# Designing a minibinder against a bacterial DUF6504 protein

The site on this bacterial DUF6504 domain-containing protein poses a mixed chemical problem. Much of it is loop, where exposed backbone groups and arginines need polar partners, while nearby prolines, a leucine and a tryptophan offer nonpolar surface. A binder has to accommodate both within a small area.

Target sequence: MAGDTREKFVSEPLHPVPGTADPAALSRGEPGLPGKFIWRGKEYVVKCVLESWKSSDLSCGELYLRRHWFRVETEDRLNITLYCLRQAGGSARSRKNRWWVYSFREES

Starting minibinder, 68 residues: GELLMKFIHKGWTILIEAEDGLYHSFMEKKGHPRVKSNDPYPTEYYTVYKVRKKAKEWLDWYIETYLQ

This is the structural model for those sequences.
Amino acid sequence: MAGDTREKFVSEPLHPVPGTADPAALSRGEPGLPGKFIWRGKEYVVKCVLESWKSSDLSCGELYLRRHWFRVETEDRLNITLYCLRQAGGSARSRKNRWWVYSFREES
Amino acid sequence: GELLMKFIHKGWTILIEAEDGLYHSFMEKKGHPRVKSNDPYPTEYYTVYKVRKKAKEWLDWYIETYLQ
């Protein structure tokens, strides 16, 4: 089997490094994608955004749960799919954490 | 858009406006770029008072996440 570059799915919180988000995006109402974030106790630096998109979950009652998705490449060559919950969810977990790693793979 | 509320929370000014069937909230503080919360709230399903509560919650999260 060639080196394992398959997508790994995790659904784990990440924590932005303060001061690294683009203030212009925040002023426009876009998610403040951090330039750096902590995940699994390690700091990652976003090298580039490969794609972004939005989705919604219609099962959430009064307001659809909305996610803003990013696929990024880090400086250490990780491809990470992450998302921001646009509004606080109803659970304690989603009220405390709005930024999540959905999946990742190593760049070849 | 039409300004409906303006209030102070944790030293920030929060503005709630209505435009095209949606409530929008903005956060302003001296020395900080203006920010806008991500998603607007449809006026069909939310009162401005519920949006005020959501704006305060969003600002608390924003401060903790991006400024601390």

All structures and binding effects described here were computed, and none were measured.

The starting design met the target mainly through a loop and a helix. In the loop, Lys36 paired backbones with target Leu26, while Asn38 and Asp39 engaged target Arg86. In the helix, Trp61, Tyr62, Thr65 and Tyr66 lay against target Arg98, Leu26, Pro16 and Ala21, respectively. Each round mutated the template, meaning the best design so far, and was compared with it. Mutated residues always belong to the binder.

## Round 1: p.Pro40Ser

Loop residue Pro40 only grazed target Gln87. Replacing it with serine was predicted to stabilize the complex, and the variant became the template.

Ser40 hydrogen-bonded to target Arg66 through both side chain and backbone, and paired backbones with target Arg86. Proline has neither a hydroxyl nor a backbone NH, which probably explains the gain. Nearby, Asp39 traded its salt bridge with target Arg86 for one with Arg98.

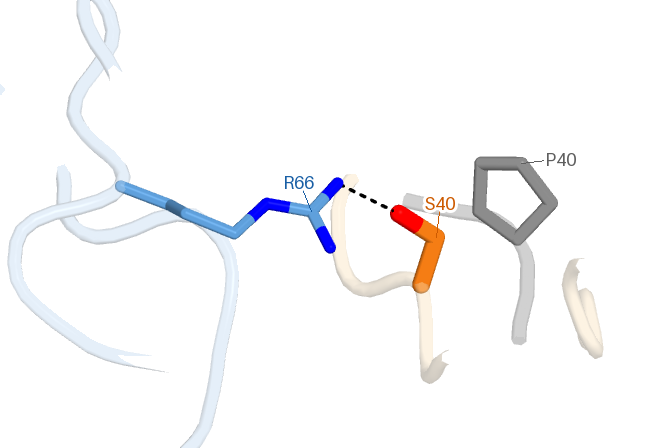
Close-up of p.Pro40Ser with target Arg66, showing the old side chain in gray, the new one in orange and the target in blue. Throughout, dashed lines are the polar contacts of just the one model drawn; the text goes by what most predictions agree on, which may be fewer bonds.

## Round 2: p.Asp39Tyr/p.Tyr41Leu/p.Leu67His

In the loop, Asp39 touched target Arg86 and Gln87 and formed the Arg98 salt bridge, while Tyr41 lay against Gln87 and hydrogen-bonded to the Ala88 backbone. Helix residue Leu67 brushed target Pro18. Predicted affinity fell steeply, and the template was kept.

No reliable binding arrangement emerged. Losing the acid beside an arginine was a plausible cause, but the three mutations could not be separated.

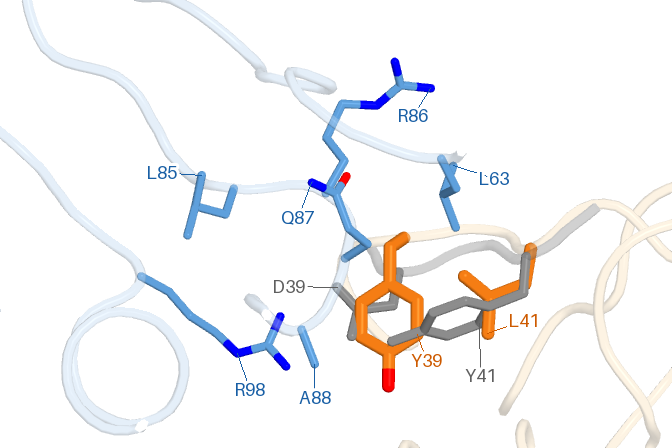
The p.Asp39Tyr/p.Tyr41Leu side chains overlaid on the template's pose, near target Arg86, Gln87, Ala88 and Arg98.

## Round 3: p.Val35Pro

Val35, in the loop, made only light contact with target Leu26 and Ser27. With proline there, the design was far less likely to bind, by the model, and was dropped.

The binder could not be placed with confidence. Proline restricts the backbone and may have distorted the loop just before Lys36 paired with the target.

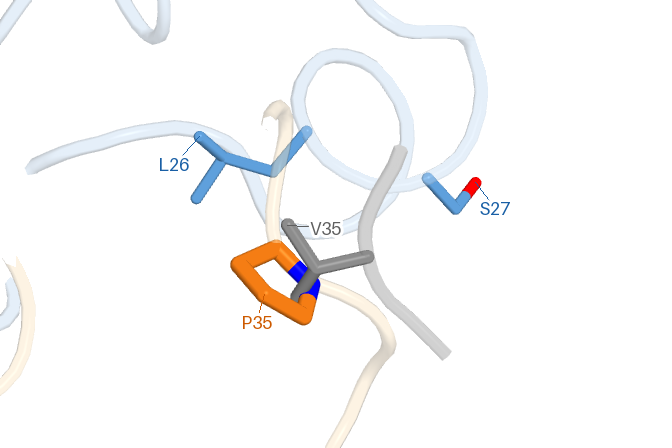
The p.Val35Pro mutation overlaid on the template's pose, beside target Leu26 and Ser27.

## Round 4: p.Val35Ser

Serine next replaced the same valine at the edge of target Leu26 and Ser27. The predicted effect was negative, though milder than with proline, and Val35 stayed.

Again the placement was uncertain. Both results suggested that valine, whose branched side chain favors an extended backbone, helped shape the loop despite touching little.

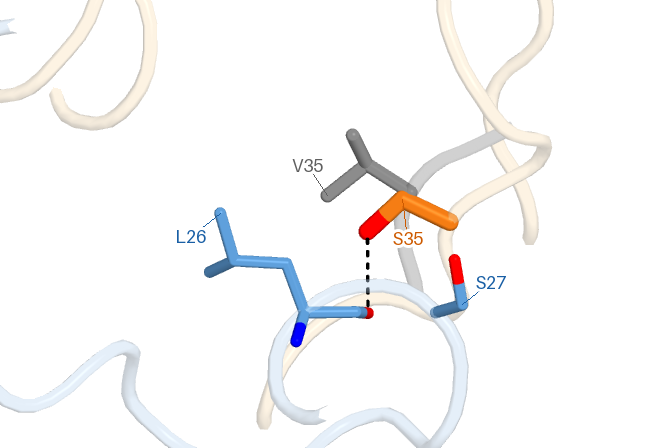
Binder mutation p.Val35Ser with target Leu26 and Ser27.

## Round 5: p.Lys36His

Loop residue Lys36 shared a backbone hydrogen bond with target Leu26 and rested against Arg28 and Gly29. Histidine was predicted to destabilize the complex severely, so the template stood.

The model gave no dependable complex. Histidine could in principle make the same backbone bond, so the loss probably involved the side chain: a short ring may not follow this surface as flexible lysine did.

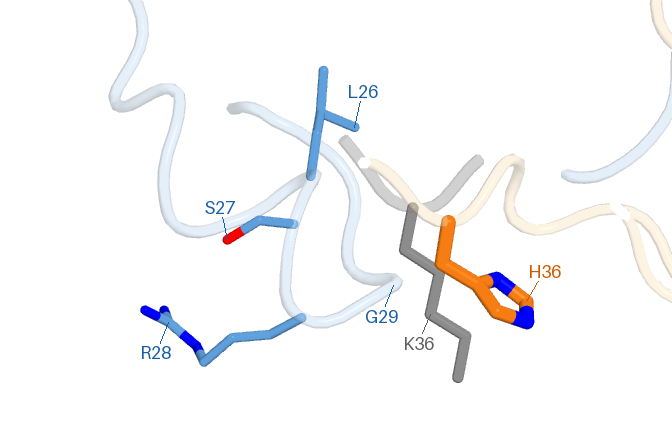
The p.Lys36His mutation alongside target residues Leu26 to Gly29.

## Round 6: p.Asn38Gln

Asn38, in the loop, lay against target Pro31 and hydrogen-bonded to the Leu85 backbone. Predicted affinity rose sharply with glutamine, and this variant became the template.

Gln38 kept the Leu85 bond, and its own backbone bonded to target Arg86, although Asp39 lost a hydrogen bond to the Gln87 backbone. The extra methylene may have let the amide reach its partner from a more comfortable loop position.

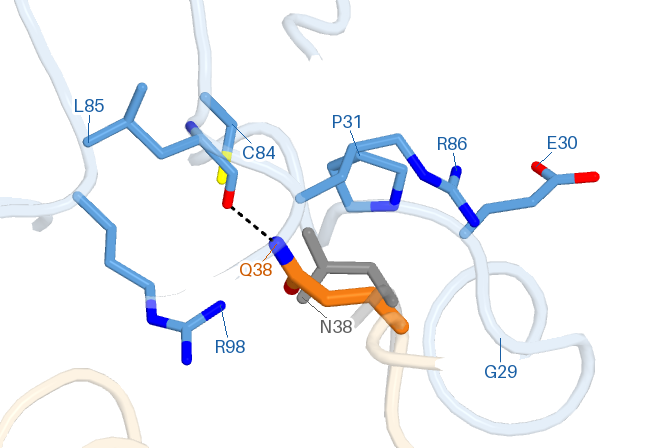
Binder mutation p.Asn38Gln among target Pro31, Leu85, Arg86 and Arg98.

## Round 7: p.Gln38Phe

Phenylalanine replaced the glutamine that linked the loop to target Leu85 and Arg86. The variant scored far below the template in predicted binding and was set aside.

The ring contacted target Gly29, Glu30, Pro31, Cys84 and Arg86, but the Leu85 hydrogen bond vanished, the binder shifted, and Trp61 lost touch with target Trp99. Broader contact apparently could not replace a well-placed polar bond.

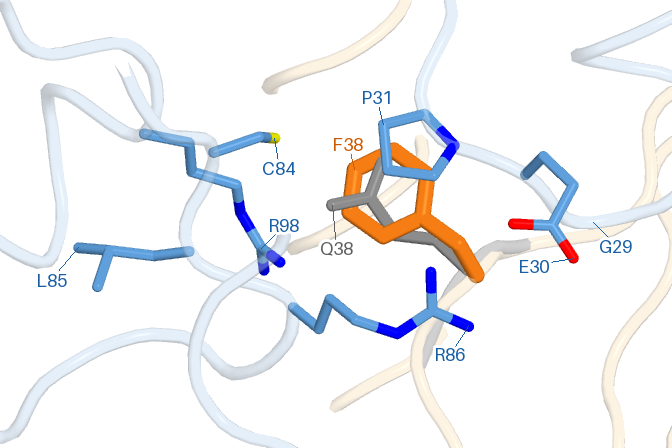
The p.Gln38Phe mutation with target Gly29, Glu30, Pro31, Cys84, Leu85 and Arg86.

## Round 8: p.Leu67Phe

Leu67, near the end of the helix, just reached target Pro18. The predicted effect of phenylalanine was strongly negative, and leucine was retained.

Phe67 touched Pro18 just as lightly, so the contacts did not explain the loss.

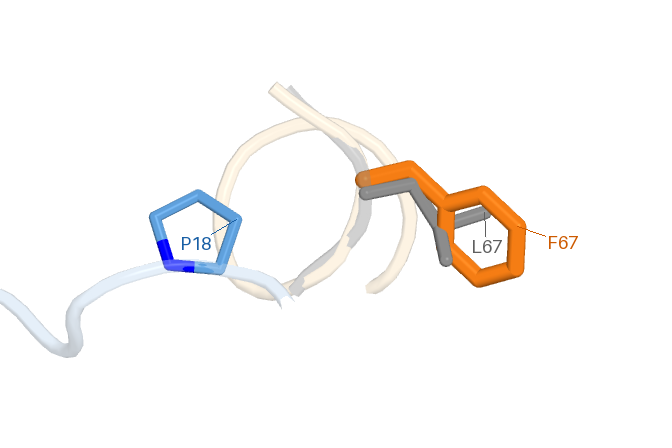
Binder mutation p.Leu67Phe next to target Pro18.

## Round 9: p.Tyr62Leu

Helix residue Tyr62 rested its ring on target Leu26. Predicted affinity dropped heavily with leucine, leaving the template unchanged.

Leu62 made no consistent contact with the target, probably because it was too short. Binder Val35 settled against target Leu26 and binder Pro33 against Pro23, but these contacts evidently did not compensate.

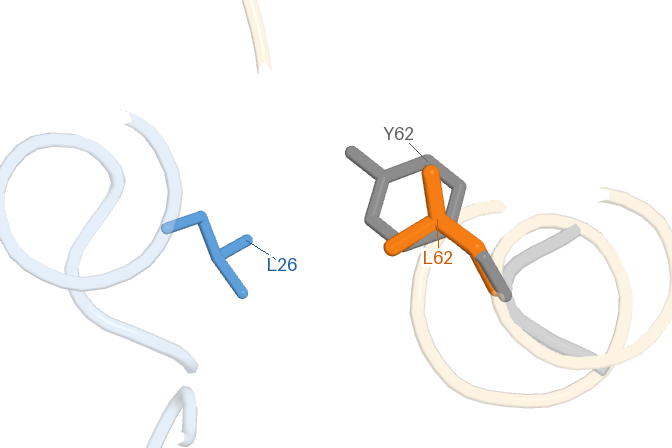
Binder mutation p.Tyr62Leu with target Leu26.

## Round 10: p.Asp39Glu/p.Tyr45Arg/p.Tyr46Lys

Among these loop residues, Asp39 touched target Gln87 and formed the Arg98 salt bridge, Tyr45 lay against target Glu62, and Tyr46 skimmed Leu63. The predicted effect was positive, and all three mutations entered the template.

Glu39 preserved the aspartate's contacts, Arg45 had no persistent partner, and Lys46 grazed target Tyr64. Meanwhile, Gln38 gained packing against target Arg86 and a hydrogen bond to its backbone. The loop may have seated better, but no single mutation could be credited.

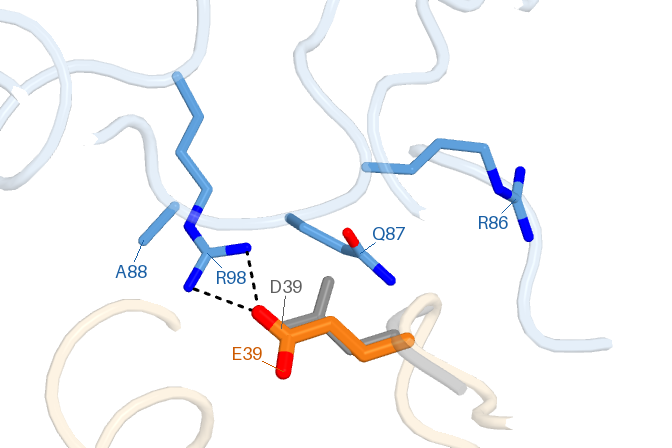
The p.Asp39Glu mutation with target Arg86, Gln87, Ala88 and Arg98.

## Round 11: p.Lys36Leu

Lys36 still paired with the target Leu26 backbone and lay along Arg28 and Gly29. Leucine made binding much less likely, by the model, and was not adopted.

No trustworthy pose was found. Nonpolar character alone seemed insufficient; like histidine, leucine lacks lysine's reach and its reliably charged tip.

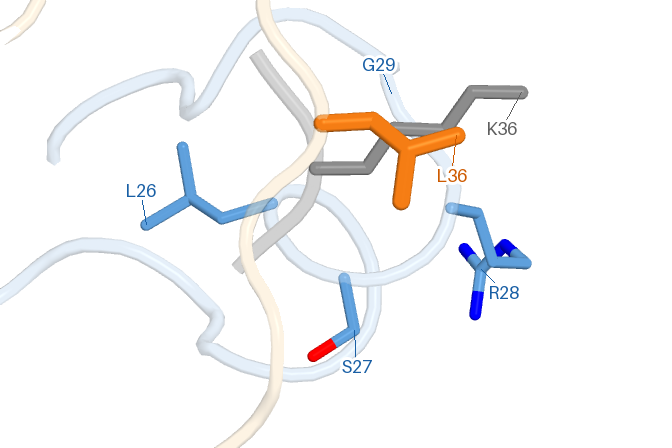
The p.Lys36Leu mutation beside target Leu26, Ser27, Arg28 and Gly29.

## Round 12: p.Tyr41Phe

In this template, loop residue Tyr41 had only glancing contact with target Gln87. Removing its hydroxyl left predicted affinity essentially unchanged, and the template was kept.

Phe41 leaned against target Tyr64, and Glu39 gained a hydrogen bond to the Ala88 backbone. The hydroxyl appeared dispensable, and the new contacts brought no net benefit.

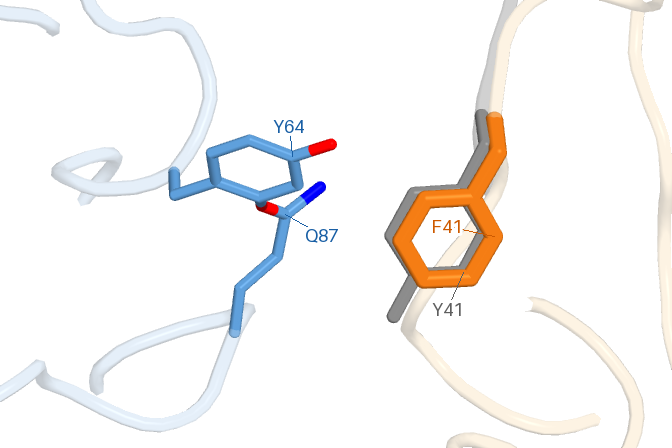
Binder mutation p.Tyr41Phe with target Tyr64 and Gln87.

## Round 13: p.Tyr41Arg

Arginine then replaced the same tyrosine at the fringe of target Gln87. This was predicted to destabilize the complex greatly, so Tyr41 remained.

The binder had no well-defined placement. A positive charge may have been unwelcome near the target's arginines, or the loop may have needed a ring here.

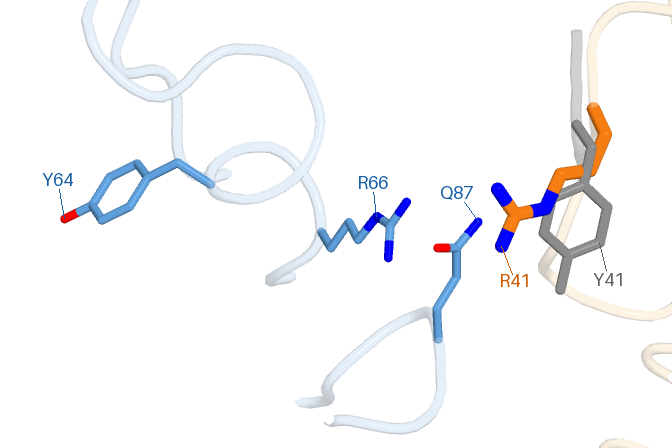
The p.Tyr41Arg mutation near target Tyr64, Arg66 and Gln87.

## Round 14: p.Arg34Gln/p.Lys36Glu/p.Leu67Lys

In the loop, Arg34 brushed target Ser27 and Lys36 held the stretch from Leu26 to Gly29; in the helix, Leu67 grazed target Pro18. The combination scored well below the template in predicted binding, a large loss, and was discarded.

No convincing complex formed in the model. Earlier results made the loss of Lys36 a suspect, though either other mutation could have contributed.

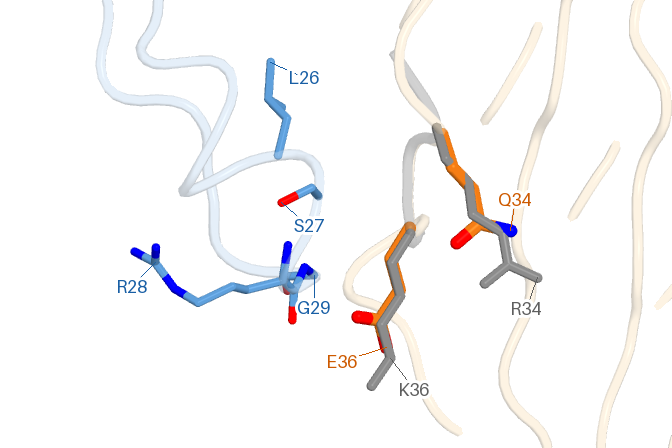
The p.Arg34Gln/p.Lys36Glu side chains overlaid on the template's pose, along target Leu26 to Gly29.

## Round 15: p.Lys36Ile/p.Glu39Trp/p.Arg45Phe

Within the loop, Lys36 contacted target Leu26, Arg28 and Gly29, Glu39 touched Gln87 and paired with Arg98, and Arg45 had no regular partner. Predicted affinity fell drastically, and none of the mutations was kept.

The pose could not be established. Hydrophobic groups had replaced both the sensitive lysine and the salt-bridging acid, and either loss might have been enough.

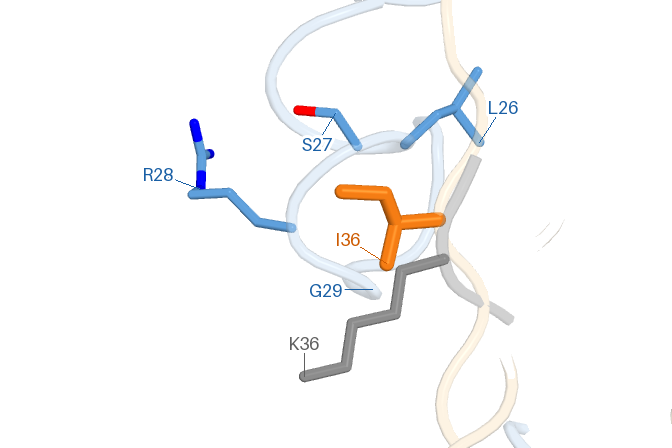
The p.Lys36Ile mutation overlaid on the template's pose, with target Leu26 to Gly29.

## Round 16: p.Tyr41His

Histidine took the place of Tyr41, which lightly touched target Gln87. The predicted effect was neutral, and the template carried on.

His41 made the same faint contact. With phenylalanine also tolerated and arginine not, the position seemed to suit a flat, largely uncharged ring.

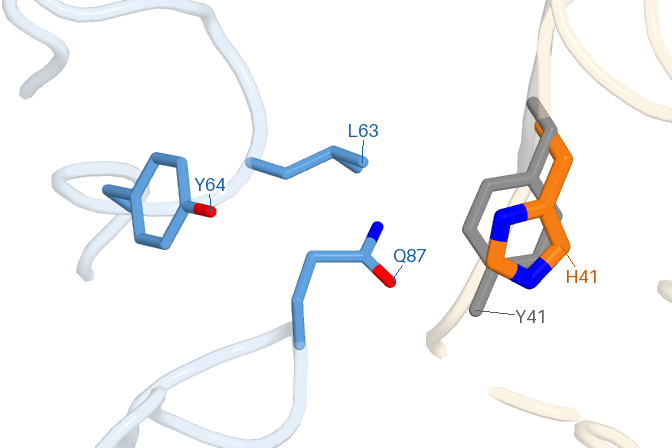
Binder mutation p.Tyr41His with target Leu63, Tyr64 and Gln87.

## Round 17: p.Gln38Glu

Gln38 hydrogen-bonded to the backbones of target Leu85 and Arg86 and lay against Arg86. The similarly sized glutamate was far less likely to bind, by the model, so glutamine stayed.

Glu38 touched target Pro31 and Arg86 and kept its own backbone bond to Arg86, but the bonds to the target backbone disappeared. A carboxylate cannot donate hydrogen bonds as an amide does, which probably outweighed any attraction to the arginine.

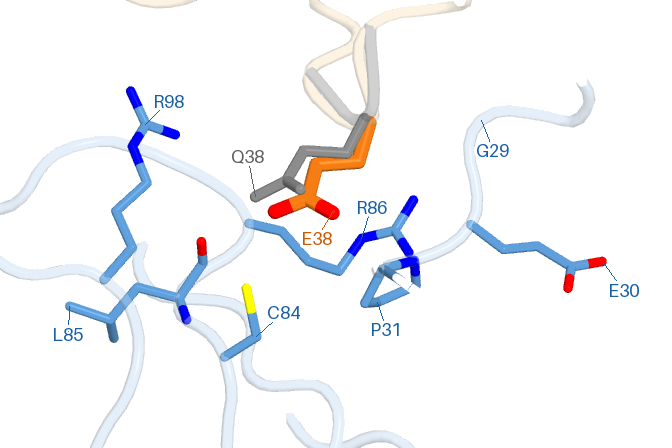
The p.Gln38Glu mutation among target Pro31, Leu85, Arg86 and Arg98.

## Round 18: p.Trp61Phe

Helix residue Trp61 lay against target Arg98 and Trp99. With phenylalanine, the variant scored below the template in predicted binding and was not carried forward.

Phe61 kept the Arg98 contact but lost Trp99, suggesting that the larger indole was needed to span both.

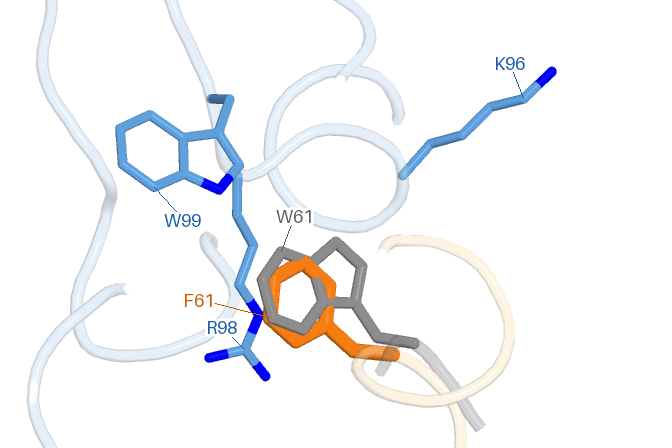
Binder mutation p.Trp61Phe with target Lys96, Arg98 and Trp99.

## Round 19: p.Leu67Phe

The mutation from round 8 was applied to the newer template, where helix residue Leu67 still skimmed target Pro18. It was again predicted to destabilize the complex strongly, and the template held.

Phe67 remained at the edge of Pro18. Glu39 gained a hydrogen bond to the target Ala88 backbone, while Gln38 lost its bond to the Arg86 backbone. These distant changes did not clearly account for so large an effect.

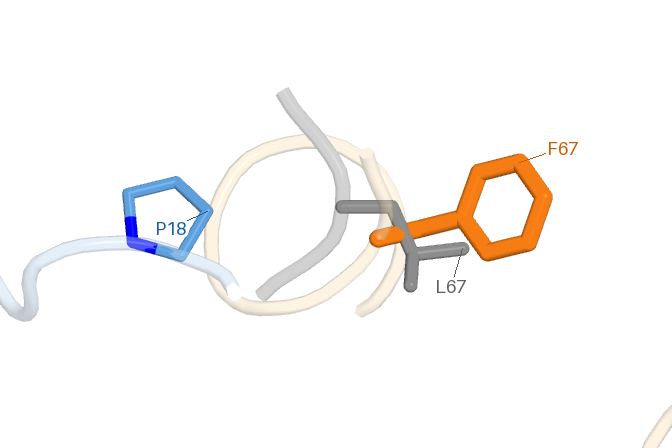
The p.Leu67Phe mutation beside target Pro18.

## The best design

The round 10 template, carrying p.Asn38Gln/p.Asp39Glu/p.Pro40Ser/p.Tyr45Arg/p.Tyr46Lys, was the best overall. Its predicted affinity was far above that of the start, and its interface was modelled with confidence.

Final sequence: GELLMKFIHKGWTILIEAEDGLYHSFMEKKGHPRVKSQESYPTERKTVYKVRKKAKEWLDWYIETYLQ

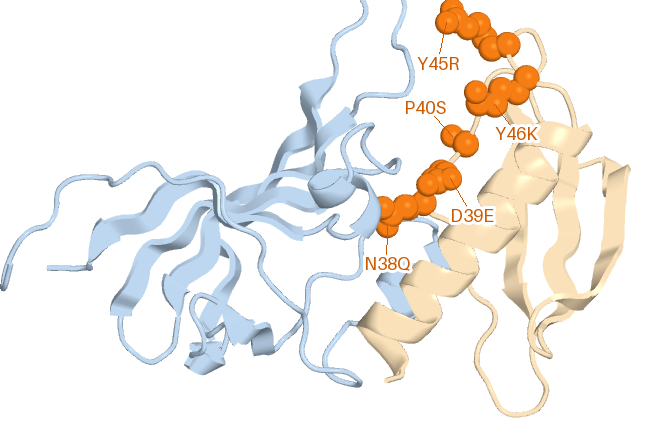
The final complex, with the target in pale blue, the binder in pale orange and side chains that differ from the start as orange spheres.

## What this target wants from a binder

In the binder's loop, the predictions favored precise polar contacts. Position 38 did best with glutamine, whose amide reached the backbones of target Leu85 and Arg86. Lysine was preferred at 36, along target Leu26 to Gly29, and serine over proline at 40. An acid at 39 maintained the salt bridge to target Arg98, although this position was never mutated alone. Position 41 accepted tyrosine, phenylalanine or histidine.

In the helix, the predictions favored large aromatics: Trp61 across target Arg98 and Trp99, and Tyr62 on Leu26. Thr65 contacted target Pro16, while Tyr66 lay against Ala21, Leu26 and Gly32 and hydrogen-bonded to Gly19, Gly32 and Trp99. Neither was varied, so only their contacts argued for keeping them.

The predictions argued against replacing Lys36, placing an acid or phenylalanine at 38 or arginine at 41, and shrinking the rings at 61 and 62. They also favored keeping Val35 and Leu67, showing that a residue with little target contact was not necessarily free to change.